# A PqqD Binder, One Mutation at a Time

The target is PqqD, coenzyme PQQ synthesis protein D, from Sphingobacteriaceae; the binder is an antibody Fv made of a VH and a VL domain.

Target sequence: MVNLQSILKRNDANFLASELGNETVIMDINTGDYLGLNEVSTDIWKMLQQPLAANDVVDNLLALYNVSRGECEKQTLAFLNQMLEQHMISISV

Starting binder, VH then VL: VH: EVQLQESGAELVRPGTSVKMSCKAAGYNKFFDRIGWVKQRPGHGLEWIGDITPYTGDTNYNEKFKGKATLTADTSSSTAYMQLSSLTSEDSALYYCARAQFPRGFAMDYWGQGTLVTVSA VL: DIVMTQSPASLSASVGETVTITCRASENIGNSLTWYQQKQGKSPQLLVYNANKLEEGVPSRFSGSGSGTQFSLKINSLQPEDFGSYYCQHRYDDSWTFGTGTKLEIK

Predicted structure:
């Protein structure tokens, strides 16, 4: 489970990303499945080009968007846990 | 494209409950919320609460805790609001609206409203 | 709880005039302020978010300004379609309080 202290690493070896405007399309190389990332999800994907703590992802989003920290944390963690479940990211030890 | 379609008008008795729906398309399930707003004649707009459809996470105006219950069904893209223990003060037009994370949760798209009339 | 007070409560103006509606927050809300227009019998429509960001498709005669506790919506050269009600709203600390409203009527 991702928590705010988790350091997250993108699984670039198994997923191909293509940007279209402020959105992203990601393909799972092994299944051929596609995932669309909207503006916020694309920002998070780009932030994870290097390993980053979930709390740092939240801090970066709060610099971009005018929302409360509490709300941002809840929604970001929900999204990051979905990415972990889909093997799009991993937790670095 | 975002579309919000609310359920039809309700005529109900005091002391009962009513459940209305808001079918939404074209929103981000993780980062957008569906908000609910009450409007009585002469009373302006009053925020009831909001919900993130995928997680079920809710915020309520303290005034409406115990009165309103927000739920969502992601498989049908539908948010619901139930009002309980209805009184004449609950007679109003009820809107649902999409609140967008990138716009600081400004409500950029609104349903047409569900009219609730509580008749003694 | 943050109280949002709009002034004036009602306003009569002629087509072609410039009007300003104000919204005051009881606490500092930064730029977390939104303006909506509601025409008679219609759903509200978003005009301005984050205090001064004009929503796509909204005419440039509308502008928002302010930060902290004092905010304004300015409408240059009023058109017939601008008459109706205007509401400010904040979303600070997950509270989504609306202002008291301003009714803009044709003189």
């Amino acid at each position: 489970m991702v928590n705010l202290q988790s350091i997250l690493k993108r699984n670039d070896a198994n997923f191909l990303a293509s940007e279209l405007g402020n959105e992203t399309v990601i393909m799972d190389i092994n299944t051929g499945d596609y995932l669309g990332l909207n503006e916020v999800s694309t920002d998070i994907w780009k932030m994870l080009q290097q390993p980053l703590a979930a709390n740092d992802v939240v801090d970066n989003l709060l610099a971009l968007y005018n929302v409360s920290r509490g709300e941002c944390e809840k929604q970001t963690l929900a999204f990051l846990n979905q990415m972990l479940e889909q093997h799009m990211i991993s937790i670095s030890v | 494209e975002v579309q919000l379609q609310e359920s039809g008008a309700e005529l109900v008795r005091p002391g009962t409950s009513v459940k209305m729906s808001c079918k939404a398309a074209g929103y981000n399930k993780f980062f957008d919320r569906i908000g609910w707003v009450k409007q009585r004649p002469g009373h302006g707009l009053e925020w009831i609460g909001d919900i993130t459809p995928y997680t079920g996470d809710t915020n309520y105006n303290e005034k409406f805790k115990g009165k309103a219950t927000l739920t969502a069904d992601t498989s049908s893209s539908t948010a619901y609001m139930q009002l309980s223990s209805l009184t004449s003060e609950d007679s109003a037009l009820y809107y649902c609206a999409r609140a967008q994370f990138p716009r600081g949760f400004a409500m950029d798209y609104w349903g047409q409203g569900t009219l609730v009339t509580v008749s003694a | 709880d943050i109280v949002m007070t709009q002034s004036p409560a009602s306003l009569s103006a002629s087509v072609g005039e410039t009007v300003t509606i104000t919204c005051r927050a009881s606490e500092n809300i930064g730029n977390s302020l939104t303006w909506y227009q509601q025409k008679q019998g219609k759903s509200p429509q978003l005009l301005v978010y984050n205090a001064n960001k004009l929503e796509e498709g909204v005419p440039s005669r509308f502008s928002g300004s302010g930060s902290g506790t004092q905010f304004s919506l300015k409408i240059n050269s009023l058109q017939p379609e601008d008459f109706g009600s205007y509401y400010c709203q904040h979303r600070y600390d997950d509270s989504w309080t609306f202002g008291t409203g301003t009714k803009l009527e044709i003189k």

Residues are numbered sequentially along each chain, so antibody numbers may differ from standard schemes. Every structure and every effect on binding described here was computed by a structure prediction model that scores the interface; none was measured.

The site on PqqD combines a short strand (G36, L37), a loop residue (N38), a helix carrying E39, V40, S41 and I44, a second loop (Y65 to S68), and a long helix running from E71 past Q82. It is a mixed surface: greasy patches around V40, I44, V67, A78 and F79, ringed by polar and charged groups such as E39, E71, K74 and Q75.

In the starting model, VH does most of the work. F31 in CDR-H1 lies against V40, I44 and F79, while F101 in CDR-H3 covers V40, Y65, V67 and C72. R33 forms a salt bridge with E71, and D57 forms one with K74. VL adds hydrogen bonds to N66 and S68.

Each trial is compared with the baseline, the best design so far. Mutations enter the baseline only when the variant is predicted to improve on it.

## Trial 1: VH T52Y/VL D94Q

The VH T52Y/VL D94Q variant probably binds more strongly, and both mutations are carried forward. In CDR-H2, T52 hardly meets the target's Q75; Y52 lies against Q75 and A78. In CDR-L3, D94 hydrogen-bonds to S68 but sits near the acidic E71. Q94 keeps that bond and its contact with E71 without the negative charge. Elsewhere, VH N28 loses its contacts with N38. A larger aromatic surface and less charge repulsion may both help, but the trial cannot divide the credit.

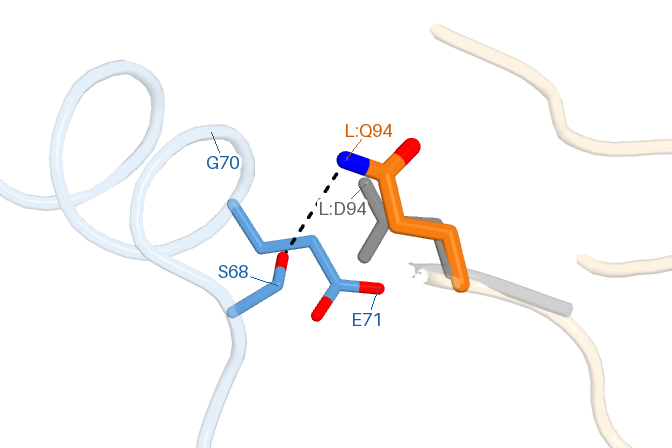
VL D94Q beside the target's S68, G70 and E71, with the old side chain in gray, the new one in orange and the target's residues in blue. Here and below, any dashes link polar atoms that lie close in one sampled model; the text follows the consensus of the predictions, so the two can differ.

## Trial 2: VH F31L/VL Q94D

According to the prediction, VH F31L/VL Q94D makes the binder much worse at holding the target, so the baseline stays. F31, in CDR-H1, packs against V40, S41, I44, Q75 and F79, and its backbone hydrogen-bonds to Q75. Q94 bonds to S68 and touches E71. The model finds no dependable placement for the variant, so there are no new contacts to compare. Leucine offers less surface than phenylalanine, and D94 restores a negative charge near E71; either could contribute.

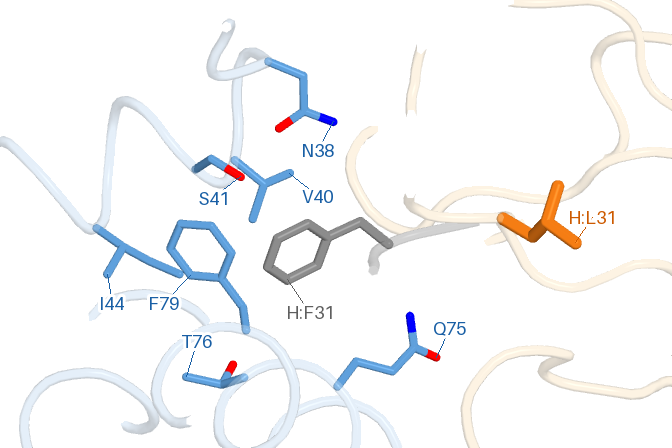
VH F31L, laid onto the earlier design's pose, with the target's V40, I44, Q75 and F79 among the residues drawn.

## Trial 3: VH F101L/VL Q94H

The VH F101L/VL Q94H variant's predicted grip on the target is far looser than before, and the baseline is unchanged. F101 sits in CDR-H3 against V40, Y65, V67 and C72; L101 keeps only Y65 and V67. In CDR-L3, H94 loses Q94's contacts with S68 and E71. VH R33 gains a salt bridge with E71, yet this does not rescue the variant. The likely reason is lost contact at both mutated positions, though their shares are unknown.

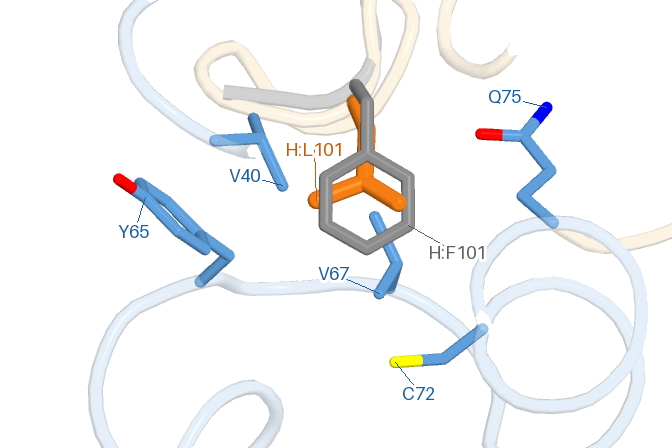
VH F101L with the target's V40, Y65, V67, C72 and Q75.

## Trial 4: VH D32S/VH F105L

Applied to this binder, VH D32S/VH F105L is predicted to be beneficial for binding the target, and both mutations join the baseline. In CDR-H1, D32 scarcely meets Q75, whereas S32 makes a hydrogen bond to it through its backbone. In CDR-H3, F105 touches V67 and E71, and L105 keeps only E71. Around them, the N28 side chain now bonds to the backbone of G36, and the F30 backbone switches its bond from Q75 to N38. Contacts are both won and lost, so they do not clearly explain the gain or show which mutation matters.

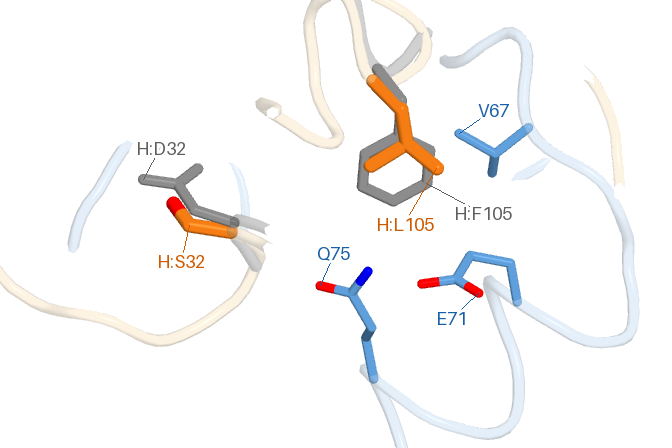
VH F105L and VH D32S with the target's V67, E71 and Q75.

## Trial 5: VH P102N

Summary line: VH P102N and predicted binding to the target. Direction: upward. N102 enters the baseline. P102, in CDR-H3, lies against V40 and Y65. N102 gives up V40, keeps Y65 and adds a hydrogen bond to E39. In VL, Y92 now touches V67 and D93 touches S68. Here a single mutation is tested, so the gain belongs to it. A plausible reason is that asparagine's polar side chain can bond to E39, which proline's cannot.

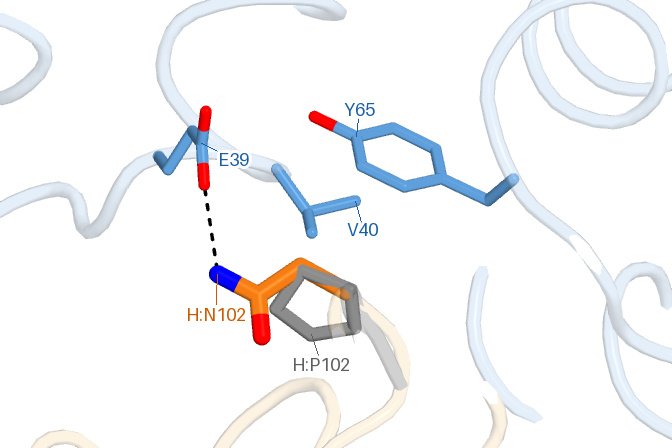
VH P102N with the target's E39, V40 and Y65.

## Trial 6: VH F31L/VH S32F

The VH F31L/VH S32F variant probably binds far less strongly, so the baseline stays. This time the model does place L31: it still meets V40, Q75 and F79 and gains S41, but loses I44, T76 and the backbone hydrogen bond to Q75. F32 keeps the backbone bond that S32 made to Q75. N28 loses its bond to G36, while R103 gains a salt bridge with E39. The smaller side chain at position 31 may fill this greasy area less well, though the added bulk at 32 could also contribute.

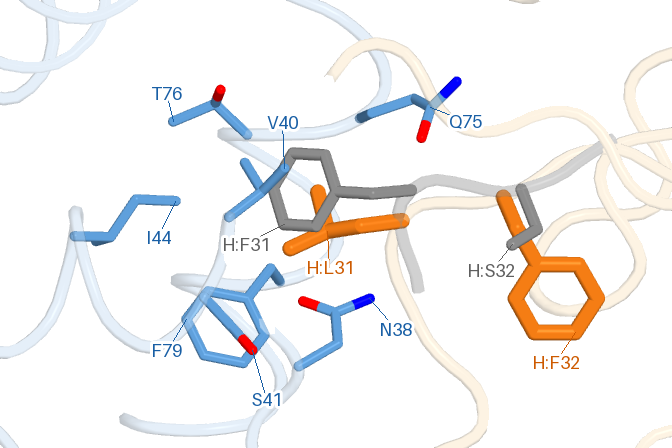
VH F31L and VH S32F with the target's V40, I44, Q75, T76 and F79 among the residues drawn.

## Trial 7: VH F101Y

According to the prediction, VH F101Y makes the binder much worse at holding the target, and F101 is retained. In the baseline, F101 packs against V40, Y65, V67, C72 and Q75. Tyrosine adds only a hydroxyl group to the same ring, yet the model cannot settle on a pose for the variant. One possible reason is that this largely nonpolar spot has little room or use for an added polar group.

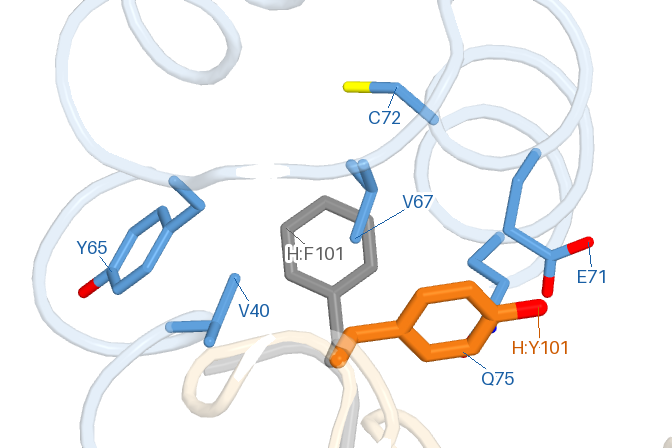
VH F101Y, laid onto the earlier design's pose, with the target's V40, Y65, V67, E71, C72 and Q75.

## Trial 8: VH R33D/VH G104Q

The VH R33D/VH G104Q variant's predicted grip on the target is looser than before, and the baseline is kept. In CDR-H1, R33 forms a salt bridge with E71, despite having the like-charged K74 nearby. D33 instead places a negative charge near E71. In CDR-H3, G104 makes only slight contact with N66 and V67, and Q104 packs against N66. D57 also loses its salt bridge with K74. Replacing attraction with repulsion at E71 is the likeliest reason, though G104Q is not tested alone.

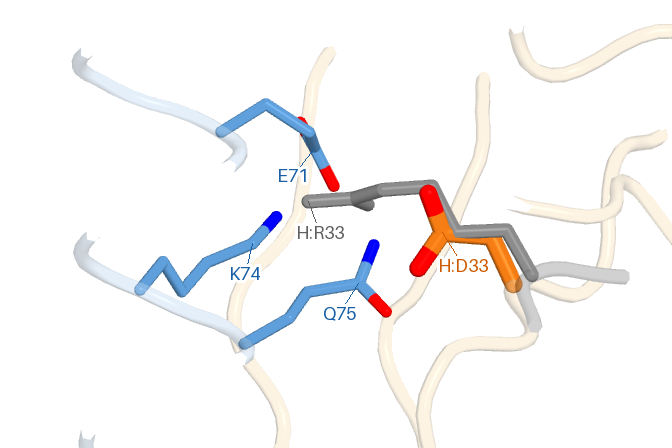
VH R33D with the target's E71, K74 and Q75.

## Trial 9: VH N28E/VL S32G

Applied to this binder, VH N28E/VL S32G is predicted to be strongly detrimental to binding the target, so neither mutation is kept. In CDR-H1, the N28 side chain hydrogen-bonds to the backbone of G36 and packs against N38; E28 merely grazes both. In CDR-L1, S32 bonds to N66, a bond G32 cannot make because glycine has no side chain. VH F31 also loses V40 and I44, while Y27, K29 and F30 pick up contacts around the strand. The lost contacts fit the result, but the two mutations cannot be separated.

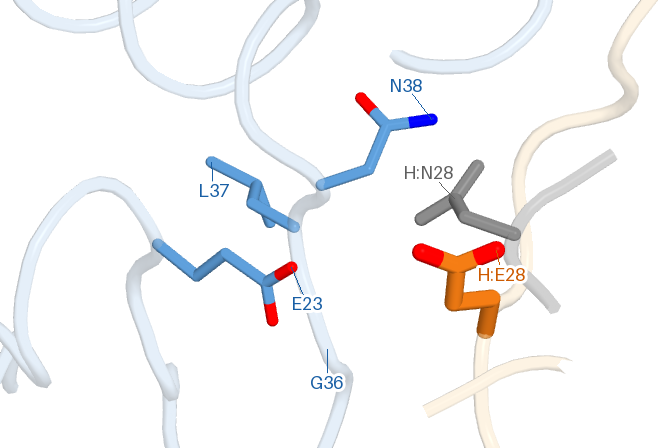
VH N28E with the target's E23, G36, L37 and N38.

## Trial 10: VH N28R/VH R103S

Summary line: VH N28R/VH R103S and predicted binding to the target. Direction: downward. The baseline stands. R28 still packs against N38 and gains a salt bridge with E23, but loses N28's bond to the backbone of G36. In CDR-H3, R103 is only marginally in contact with E39, and S103 has no lasting contact at all. An exchange of one polar contact for another does not clearly explain the decline, and either mutation may be responsible.

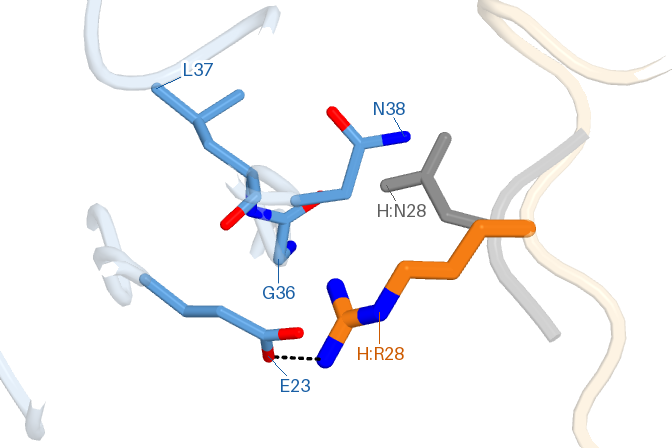
VH N28R with the target's E23, G36, L37 and N38.

## Trial 11: VH F31W

The VH F31W variant probably binds about as strongly, so the baseline keeps F31. W31 retains every contact F31 made, including the backbone hydrogen bond to Q75, and adds a hydrogen bond to S41. Meanwhile N28 loses its contacts with G36 and N38, and F30 loses its backbone bond to N38. The gain and losses may roughly cancel.

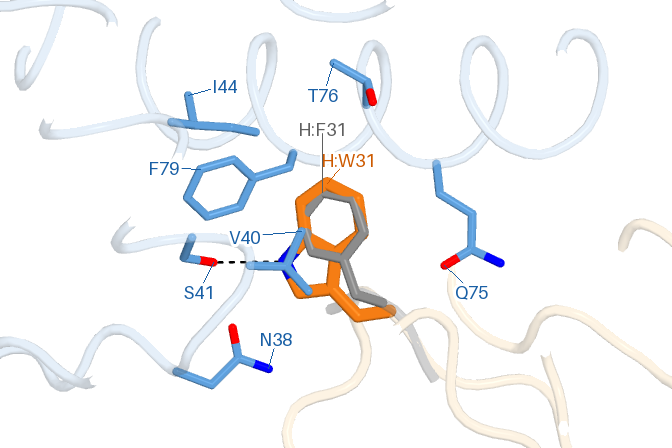
VH F31W with the target's V40, S41, I44, Q75 and F79 among the residues drawn.

## Trial 12: VH S32Q

According to the prediction, VH S32Q makes the binder no better or worse at holding the target, and S32 stays. The recorded contact is the same before and after: a hydrogen bond to Q75 from the binder's backbone. Because the side chain does not make that bond, it is unsurprising that changing it has little effect.

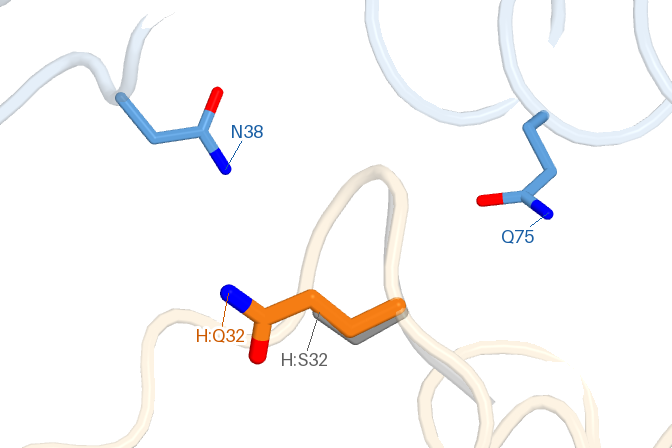
VH S32Q with the target's N38 and Q75.

## Trial 13: VH D57F/VH L105I

The VH D57F/VH L105I variant's predicted grip on the target is far looser than before, and the baseline is unchanged. D57, in CDR-H2, packs against K74 and forms a salt bridge with it; L105, in CDR-H3, touches E71. The model gives no reliable pose for the variant. Phenylalanine has no charge with which to pair with K74, a likely contributor, but the effect of L105I remains unknown.

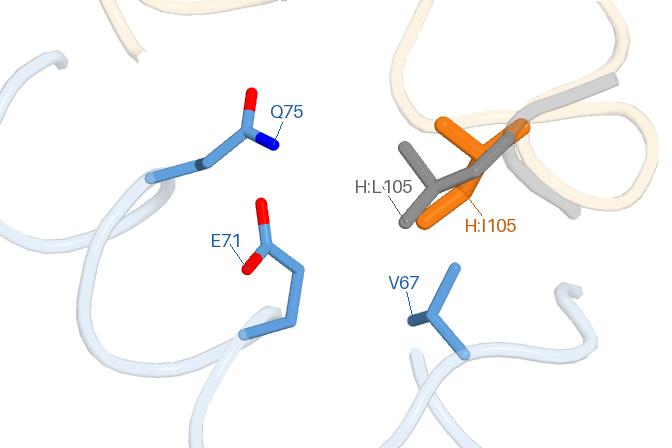
VH L105I, laid onto the earlier design's pose, with the target's V67, E71 and Q75.

## Trial 14: VH F101L/VH N102S

Applied to this binder, VH F101L/VH N102S is predicted to be detrimental to binding the target, so F101 and N102 remain. L101 keeps V40, Y65, V67 and Q75 but loses C72. S102 still touches Y65 but loses the hydrogen bond to E39. R103 gains a salt bridge with E39, while VL D93 loses its bond to S68. Smaller side chains at both positions plausibly cost contact, in proportions the trial cannot reveal.

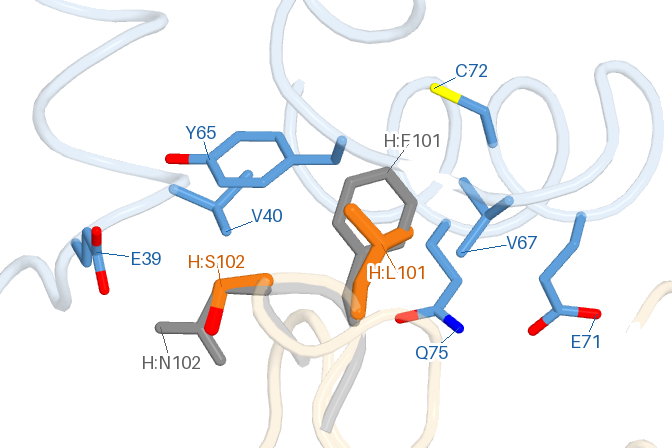
VH F101L and VH N102S with the target's E39, V40, Y65 and C72 among the residues drawn.

## Trial 15: VH D57K/VL Y92T

Summary line: VH D57K/VL Y92T and predicted binding to the target. Direction: downward, by a large margin. The baseline keeps D57 and Y92. D57 pairs with K74, while Y92 in CDR-L3 lies against V67 and S68. The variant has no trustworthy pose. Lysine at 57 would place like charges together near K74, a probable contributor, and threonine gives up the tyrosine's aromatic ring.

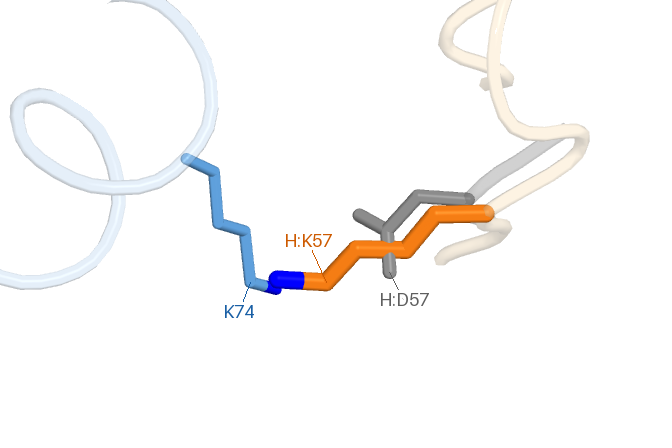
VH D57K, laid onto the earlier design's pose, with the target's K74.

## The final design

The overall best is the baseline set in trial 5. It carries VH D32S, T52Y, P102N and F105L with VL D94Q, and is predicted to bind far better than the starting design.

Final binder, VH then VL: VH: EVQLQESGAELVRPGTSVKMSCKAAGYNKFFSRIGWVKQRPGHGLEWIGDIYPYTGDTNYNEKFKGKATLTADTSSSTAYMQLSSLTSEDSALYYCARAQFNRGLAMDYWGQGTLVTVSA VL: DIVMTQSPASLSASVGETVTITCRASENIGNSLTWYQQKQGKSPQLLVYNANKLEEGVPSRFSGSGSGTQFSLKINSLQPEDFGSYYCQHRYDQSWTFGTGTKLEIK

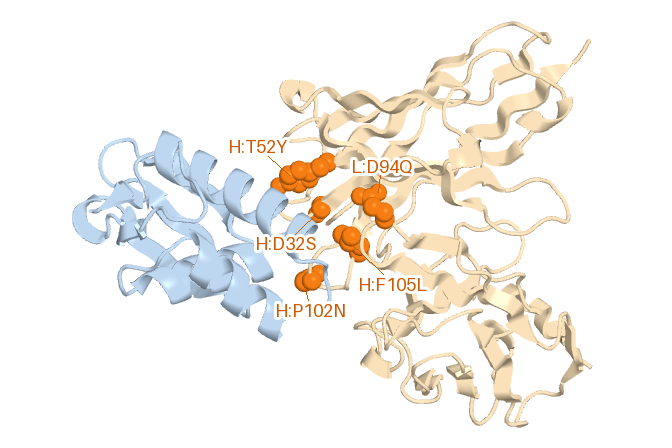
The whole final complex, with the target in pale blue, the binder in pale orange and the side chains that differ from the start as orange spheres.

## What this target wants from a binder

The predictions favor a large aromatic side chain at VH 31, over V40, I44 and F79. Phenylalanine and tryptophan score alike, while both variants with leucine fall far behind, each alongside another mutation. At VH 101, beside V40, Y65, V67 and C72, they favor phenylalanine itself: tyrosine fails alone, and leucine does worse in two combinations.

Charge should complement the target. An arginine at VH 33 suits E71, and an aspartate at VH 57 suits K74; variants that reverse or remove these charges do worse, though always with a partner mutation. At VH 102, asparagine is favored for its polar reach to E39.

Other lessons are softer. Asparagine at VH 28 and serine at VL 32 make useful-looking hydrogen bonds, but their replacements were tested only in combinations. Tyrosine at VH 52 and glutamine at VL 94 arrived together in an improved design, as did serine at VH 32 and leucine at VH 105. Position 32 also tolerates glutamine, since its contact comes from the backbone.

What to avoid, on these predictions, is shrinking the central aromatics, adding a hydroxyl at VH 101, or placing like charges against E71 and K74.